Target, a DUF982 domain-containing protein from Mesorhizobium: MDKLQFTVPVRIKADPTAHVSEIYDVDDALTFLQNWETGRLGPVYQTAMSSCFAAKVNEVTAEQARNDFLNFAQVAGILAKDDAPSTVPEGENGLKPVPK

Starting antibody Fv: VH: QVQLTESGPGLVAPSQSLSITCTVSGFSLTDYAVHWVRQPPGKGLEWLVVIQFFGSTGYNSALKSRLSISKDNSKSQVFLKMNSLQTDDTAMYYCARFGQNAYWGQGTTLTVSS VL: DIELTQSPATLSVTPGDSVSLSCRASQSVSSFLHWYQQKSHESPRLLIKYASSLQSGIPSRFSGSGSGTDFTLSINSVETEDFGMYFCQQLNFRYSTFGGGTKLEIK

Co-folded model of the target and the binder:
């Protein structure tokens, strides 16, 4: 079982011209955070970064890291609005799907 | 503004070691990672190594045994060392900052020749 | 390490043609794939970030698409200043990899 995978991906859009990116696990979140430049001094960014590293060493859960990353995405204004389909994306139940 | 500048020896004999310095301005090494990338003449880009803002490092696995990276945050300097140089290590060496934007130095040429 | 395979190695075109350059990853890189242009004797220039986001200052004739393992850089109506090398880059939290490059040259 992948303890670092999120039960539900976080959907982000890094800028208006980009396609939606799905963040499936702690490693994806760290990749995004390490490349993110705006607001690095803010407490929400630093909390997300700390939680993701802590999850890698089993000090917090992947879901805590997901929640902190989600808060970062909301504050940064990059949280994507999903269409209202009722279906859960492929990769539900801990599997990392191939993005479409 | 954001600048990265490489300085190195230019010419080095085989079997010796390379030491190159990247001096940065316009940002703090406590906030951003710095990468090294090389490009042999007429060839593609080869990523070498990163030092993260928190000090952790990552290496190109094919070159890991010969590479080391360190930094001095207060001097805004990143240091690349490569041991056991051979002629096929001849290349342009860049330091760079990647992320939402990419900033590259102008590069410094290393020639490994007898 | 993740390998990136770019194709074709060389693409010869006439100004005004539209082209697509391919980059394929040996394993998923999600959307963390970036495209660079490099002209002779210059440092690389970022064109596209996160697979599809156009960098500020880059002409709108450039676009990127793809996710996971298959990525495409498209140039609509190539101009003479577009000739040069094009590289894809993956960048994760541990390391980075570049593709071997595609040379775009005048036919």
């Amino acid at each position: 079982m992948d303890k670092l995978q999120f039960t539900v991906p976080v959907r982000i859009k890094a800028d208006p011209t980009a396609h939606v990116s799905e963040i499936y696990d702690v490693d994806d979140a760290l990749t995004f955070l390490q490349n993110w430049e705006t607001g690095r001094l803010g407490p929400v960014y630093q909390t997300a970064m700390s939680s993701c590293f802590a999850a890698k060493v089993n000090e917090v859960t992947a879901e805590q890291a997901r929640n902190d990353f989600l808060n970062f995405a909301q504050v940064a204004g990059i949280l994507a609005k999903d269409d209202a389909p009722s279906t859960v994306p492929e990769g539900e139940n801990g599997l990392k799907p191939v993005p479409k | 503004q954001v600048q990265l500048t490489e300085s190195g020896p230019g010419l080095v004999a085989p079997s010796q070691s390379l030491s190159i310095t990247c001096t940065v301005s316009g940002f703090s090494l406590t906030d951003y990672a710095v990468h090294w990338v090389r490009q042999p003449p007429g060839k593609g880009l080869e990523w070498l190594v990163v030092i993260q803002f928190f000090g952790s490092t990552g290496y190109n696995s094919a070159l890991k045994s010969r590479l080391s990276i360190s930094k001095d945050n207060s001097k805004s300097q990143v240091f690349l060392k490569m041991n056991s140089l051979q002629t096929d290590d001849t290349a342009m060496y860049y330091c760079a900052r990647f992320g939402q934007n990419a900033y590259w130095g102008q590069g410094t040429t290393l020639t490994v020749s007898s | 390490d993740i390998e990136l395979t770019q194709s074709p190695a060389t693409l010869s075109v006439t100004p005004g043609d539209s082209v697509s350059l391919s980059c394929r990853a040996s394993q998923s890189v999600s959307s963390f794939l970036h495209w660079y242009q490099q002209k002779s004797h210059e440092s690389p220039r970022l064109l596209i970030k996160y697979a599809s986001s156009l960098q500020s200052g880059i002409p709108s004739r450039f676009s990127g698409s793809g996710s996971g393992t298959d990525f495409t850089l498209s140039i609509n109506s190539v101009e003479t200043e577009d000739f040069g090398m094009y590289f894809c880059q993956q960048l994760n939290f541990r390391y980075s990899t570049f593709g071997g490059g595609t040379k775009l040259e005048i036919k």

The site combined a helical stretch of the target, D27 to N35, with the following loop, W36 to L41, and neighbors such as H19, Q46 and K56. Binder residues are marked HC (heavy chain) or LC (light chain) and numbered sequentially along each chain; unmarked residues belong to the target. All structures and outcomes were computed, and none was confirmed by experiment.

## Round 1

HC Q52I + LC S53T + LC F93L was flagged for a large predicted affinity loss. LC F93 had packed against D27, L30 and K56, LC S53 had hydrogen-bonded to D15, and HC Q52 had grazed Q34. The variant had no reliable pose and was dropped. Leucine may have covered too little of the helix, but no single replacement could be blamed.

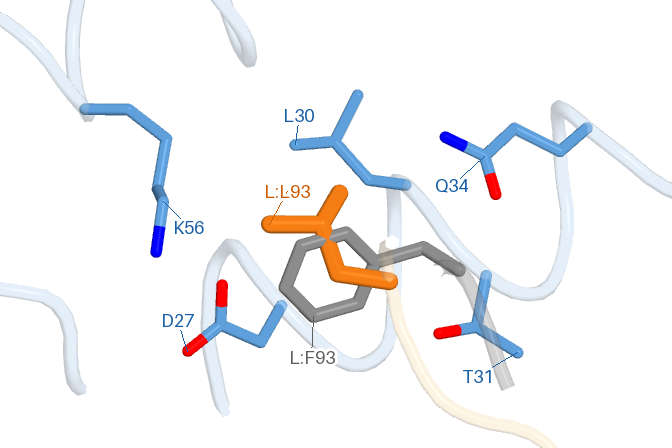
LC F93L near D27, L30, T31 and K56, with the old side chain gray, the new one orange and target residues blue. Each close-up shows one of several predicted models, with close polar atoms joined by dashes; the text follows the consensus of the predictions, so the two can differ.

## Round 2

HC F53Y + HC F54M fell into the severely compromised class for predicted affinity. The original rings had rested on the target's M49 and F53, respectively. Adding a hydroxyl to one and exchanging the other for a flexible chain left no dependable pose to explain the loss. The starting design remained the running best.

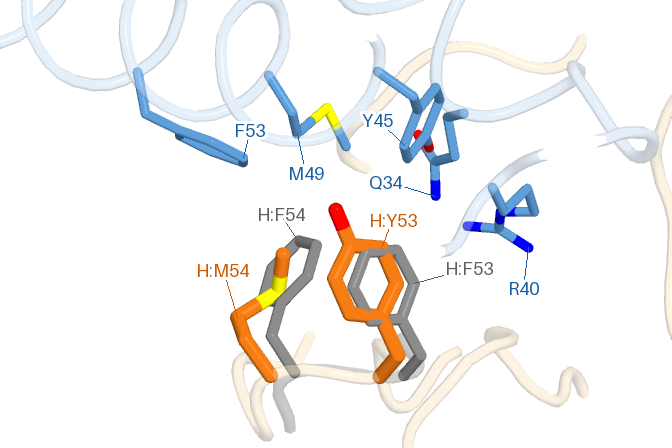
HC F53Y + HC F54M near target R40, M49 and F53.

## Round 3

The affinity of HC D31E + LC S28I + LC L91N was estimated to be close to that of the running best. HC E31 kept the backbone hydrogen bond to R40 and added packing on L41. LC I28 leaned more firmly on P99, and LC N91 hydrogen-bonded to N35 where leucine had packed. LC S67 reached T87, but LC S52 lost H19, perhaps offsetting these gains. Nothing was kept.

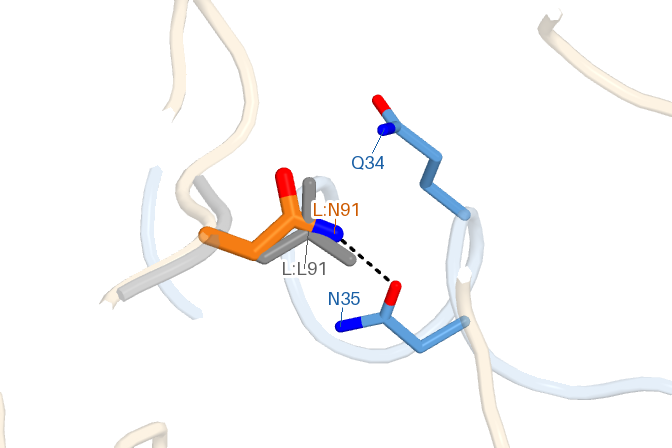
LC L91N beside Q34 and N35.

## Round 4

HC N101K + LC F32S raised a flag for a steep predicted loss of affinity and was discarded. HC N101 had hydrogen-bonded to E37, while LC F32 had covered D28, T31 and the target's F32. No trustworthy pose emerged. Lysine might seem suited to an acidic neighbor, but it may have been too long, or serine too small to replace the ring.

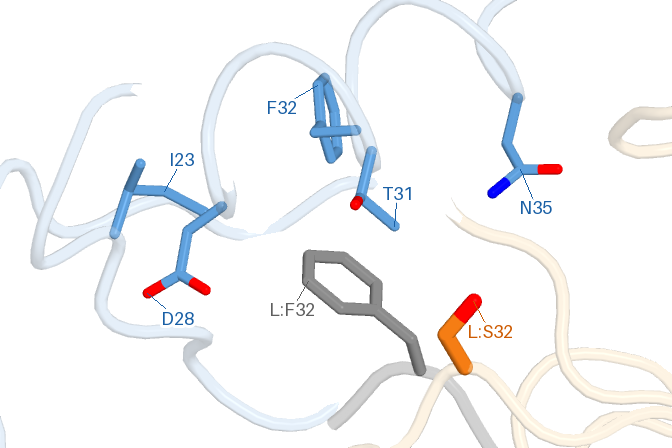
LC F32S near target I23, D28, T31 and F32.

## Round 5

For HC F54Q + HC G99I, predicted affinity was classed as badly compromised. HC F54 had packed on the target's F53, and HC G99 had lain lightly against N35 and E37. The variant could not be placed with confidence and was rejected. A branched side chain where there had been none may have crowded the target's loop.

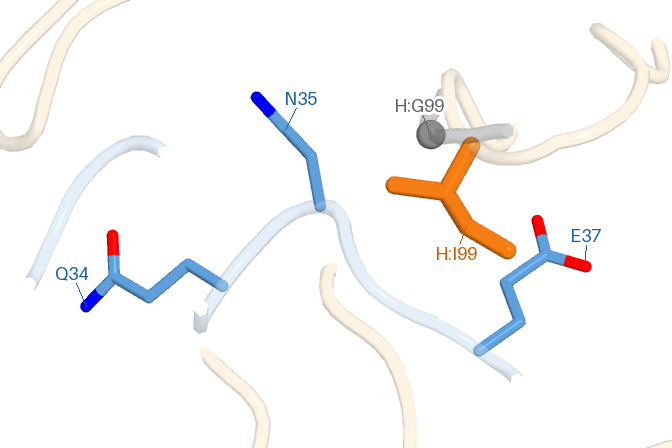
HC G99I near Q34, N35 and E37, with the variant laid onto the earlier pose.

## Round 6

The HC D31K + LC S52N variant was estimated to bind about as well as the running best. HC K31 only brushed R40 and Q46, without the former backbone bond, and LC N52 let go of H19. The pose shifted: HC T30 and HC F53 met Q46 and HC F54 met M49, while contacts with E37, D28 and A14 thinned. This apparently even exchange was not retained.

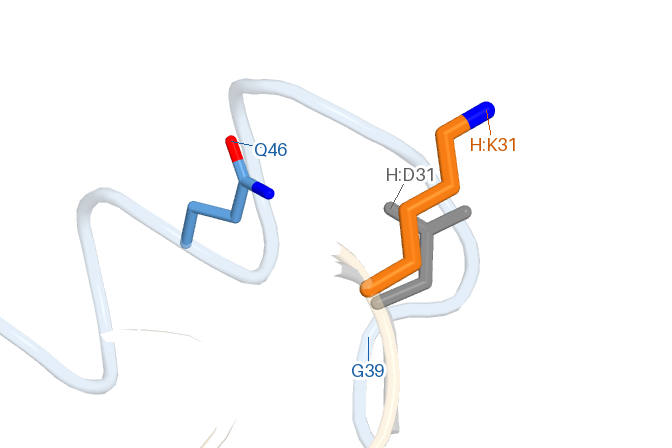
HC D31K near G39 and Q46, with the old binder laid onto the new pose.

## Round 7

The flag on HC D31Q + HC F54L + LC Y50L was a predicted affinity loss. HC D31 had bonded to R40 through its backbone, HC F54 had touched target F53, and LC Y50 had packed on A14 and target F32. Removing both aromatic rings may have cost too much surface, although the uncertain pose left this unresolved. The running best stood.

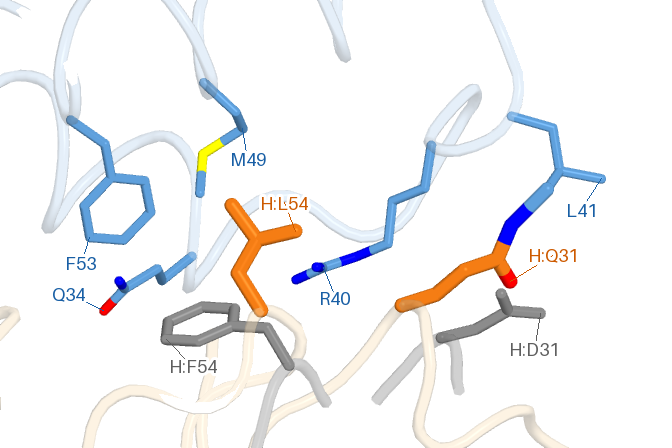
HC D31Q + HC F54L near target R40, L41, M49 and F53.

## Round 8

HC Y32K + HC G99R was classed as heavily compromised in predicted affinity and set aside. HC Y32 had packed against E37 and R40, with HC G99 close to N35 and E37. No credible pose remained. The new positive charges could have been repelled by R40, and arginine, like isoleucine earlier, may not have fitted in glycine's place.

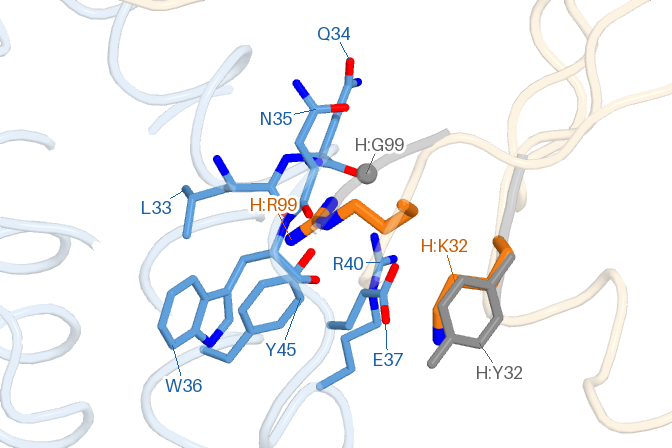
HC Y32K + HC G99R near N35, E37 and R40, with the variant laid onto the earlier pose.

## Round 9

Affinity for HC Y32H + HC Q100T + LC F32K was estimated to be far below that of the running best. HC Q100 had packed on W36 and E37 and hydrogen-bonded along the backbone at N35, E37 and T38. Shorter, branched threonine probably could not reproduce that reach. However, the rings facing E37 and T31 also changed, and no reliable pose separated the effects. The variant was dropped.

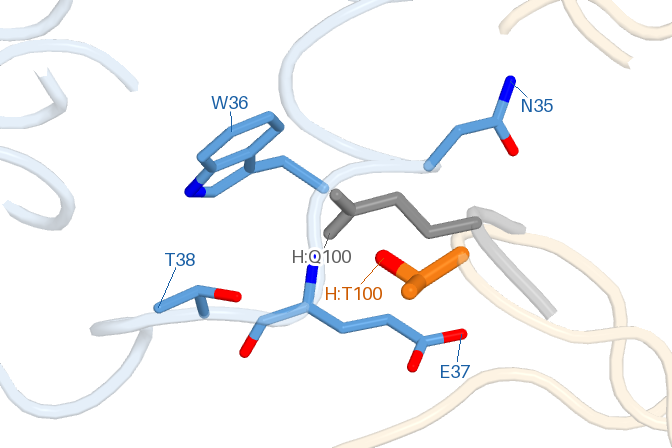
HC Q100T near N35, W36, E37 and T38, with the variant laid onto the earlier pose.

## Round 10

HC A33D + HC F53Y + LC S53G was flagged for a predicted affinity gain. HC A33 had made no lasting contact, whereas aspartate formed a salt bridge with R40. HC Y53 left M49 to pack on R40 and hydrogen-bond to Q46. LC G53 gave up the bond to D15, and HC Q100 gained one to T38.

All three replacements entered the running best. HC F53Y had also appeared in round 2, so its effect seemed to depend on its companions.

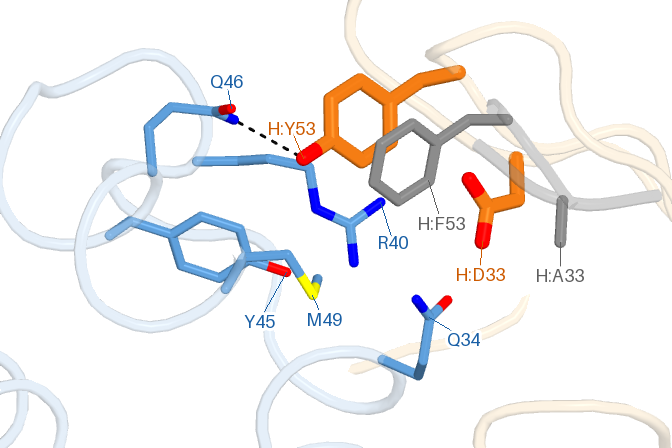
HC A33D + HC F53Y near Q34, R40, Q46 and M49.

## Round 11

The predicted affinity class for LC F32R + LC F93W was sharply compromised. The phenylalanines had flanked the helix, LC F32 on T31 and target F32, and LC F93 on D27, L30 and K56. The variant lacked a convincing pose and was rejected. Charge at one site or extra bulk at the other may have spoiled a close fit.

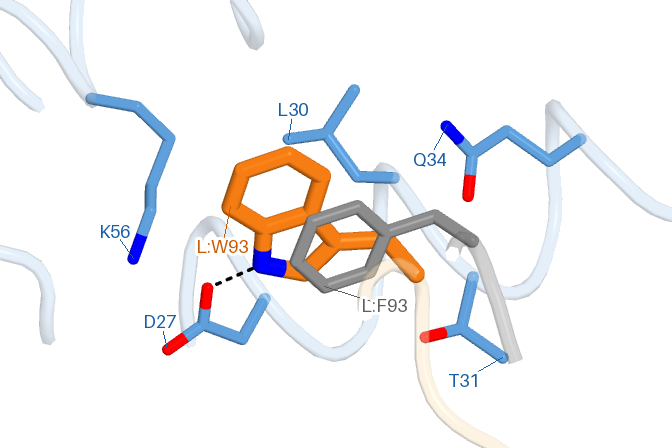
LC F93W near D27, L30, T31 and K56.

## Round 12

HC G58D + HC F98L was estimated to bind far more tightly than the running best, and replaced it. Neither original residue had touched the target consistently; HC D58 still did not, and HC L98 only skimmed N35 and E37. LC Y50 regained packing on target F32 but lost a bond to N35, and HC R97 lost its salt bridge with E37. These contacts did not explain the gain, which may have come from loop shape.

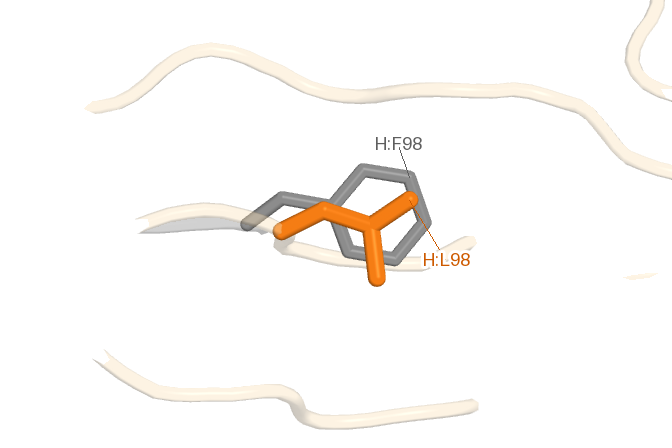
HC F98L, with no target residue close enough to be drawn.

## Round 13

HC D31I + LC S52K was flagged as making little predicted difference to affinity. HC I31 preserved the backbone bond to R40 and added packing on L41. LC K52 still lay against H19 but lost serine's hydrogen bond, and contacts elsewhere with Q34, I23 and D15 disappeared. Gains and losses may have cancelled, and the pair was not kept.

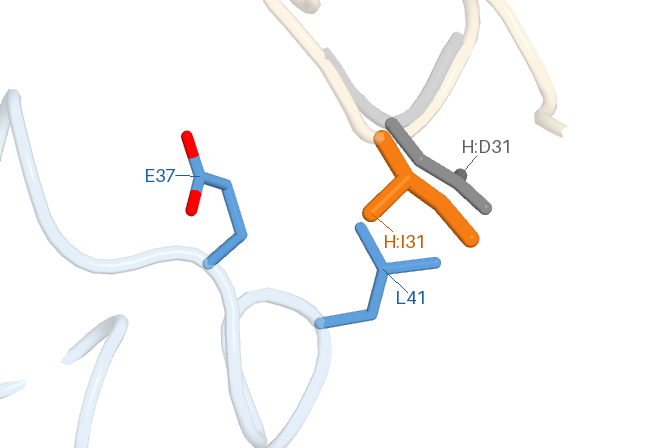
HC D31I near E37 and L41.

## Round 14

HC Y32L + LC S31G was classed as compromised in predicted affinity and discarded. Leucine still packed on E37, and glycine, like serine, barely reached S21. Contacts with L41, M49 and E37 appeared elsewhere, but HC D31 and HC Q100 lost backbone bonds to R40 and E37. The tyrosine may have helped align those bonds.

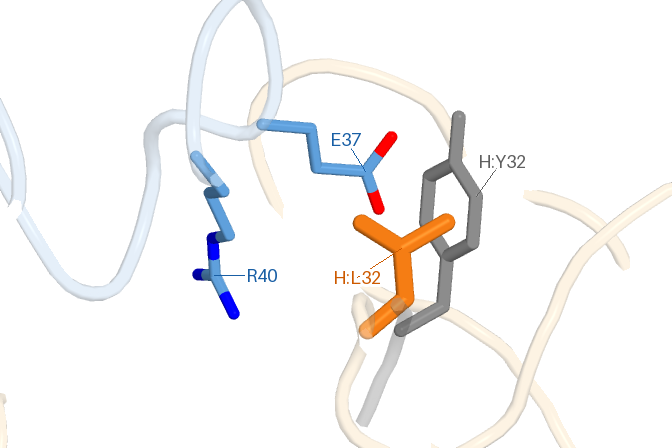
HC Y32L beside E37 and R40.

## Round 15

The affinity of HC D31V + HC F54M was estimated to exceed that of the running best, and both replacements were kept. HC V31 retained the backbone bond to R40 and added nonpolar packing on L41. HC F54 had by then only grazed Q34, which may explain why methionine, making no stable contact, was tolerated. LC N92 gained a backbone bond to N35. Similar L41 packing had accompanied no net gain in rounds 3 and 13, so valine could not be credited alone.

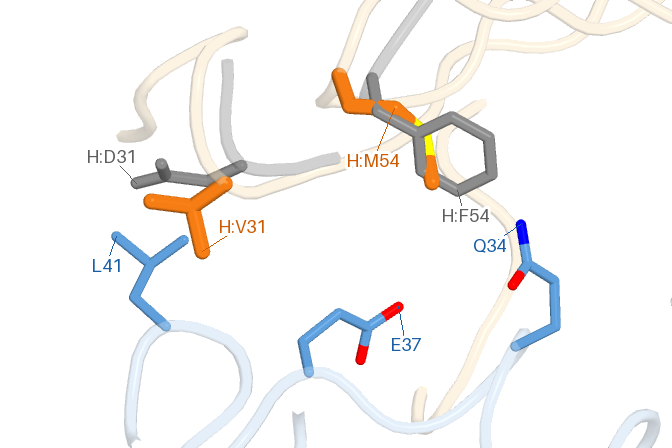
HC D31V + HC F54M near Q34, E37 and L41.

## What the predictions favored

The best design overall came from round 15: VH: QVQLTESGPGLVAPSQSLSITCTVSGFSLTVYDVHWVRQPPGKGLEWLVVIQYMGSTDYNSALKSRLSISKDNSKSQVFLKMNSLQTDDTAMYYCARLGQNAYWGQGTTLTVSS VL: DIELTQSPATLSVTPGDSVSLSCRASQSVSSFLHWYQQKSHESPRLLIKYASGLQSGIPSRFSGSGSGTDFTLSINSVETEDFGMYFCQQLNFRYSTFGGGTKLEIK

It carried HC D31V + HC A33D + HC F53Y + HC F54M + HC G58D + HC F98L + LC S53G. Its modelled interface was confident, and its predicted affinity was far above that of the start.

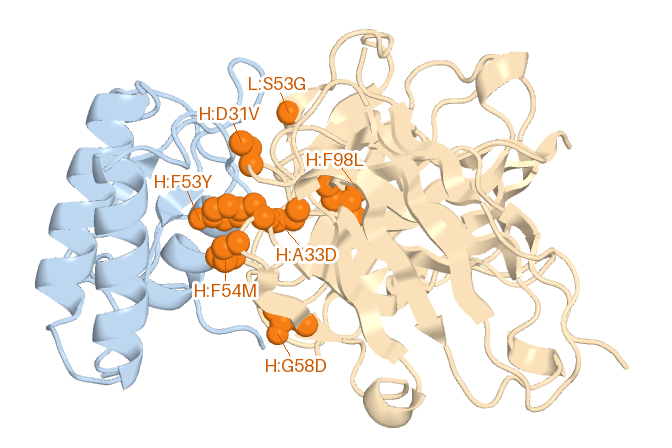
The final complex, with the target pale blue, the binder pale orange and side chains that differ from the start as orange spheres.

On the target's loop, the predictions favored glutamine at HC 100 to bond along N35 to T38, tyrosine at HC 32 against E37, and glycine at HC 99. Around R40 they favored aspartate at HC 33 for the salt bridge, tyrosine at HC 53 reaching Q46, and valine at HC 31 beside L41. On the helix they favored phenylalanine at LC 32 and LC 93, supported by LC Y50. The pairing of HC D58 with HC L98 was strongly favored despite little direct contact.

HC 31 and LC 52 tolerated varied side chains. The changes to avoid, though all were tested only in combination, were bulk at HC 99, a shorter residue at HC 100, lysine at HC 101, and replacement of the aromatic residues at HC 32, LC 32, LC 50 or LC 93.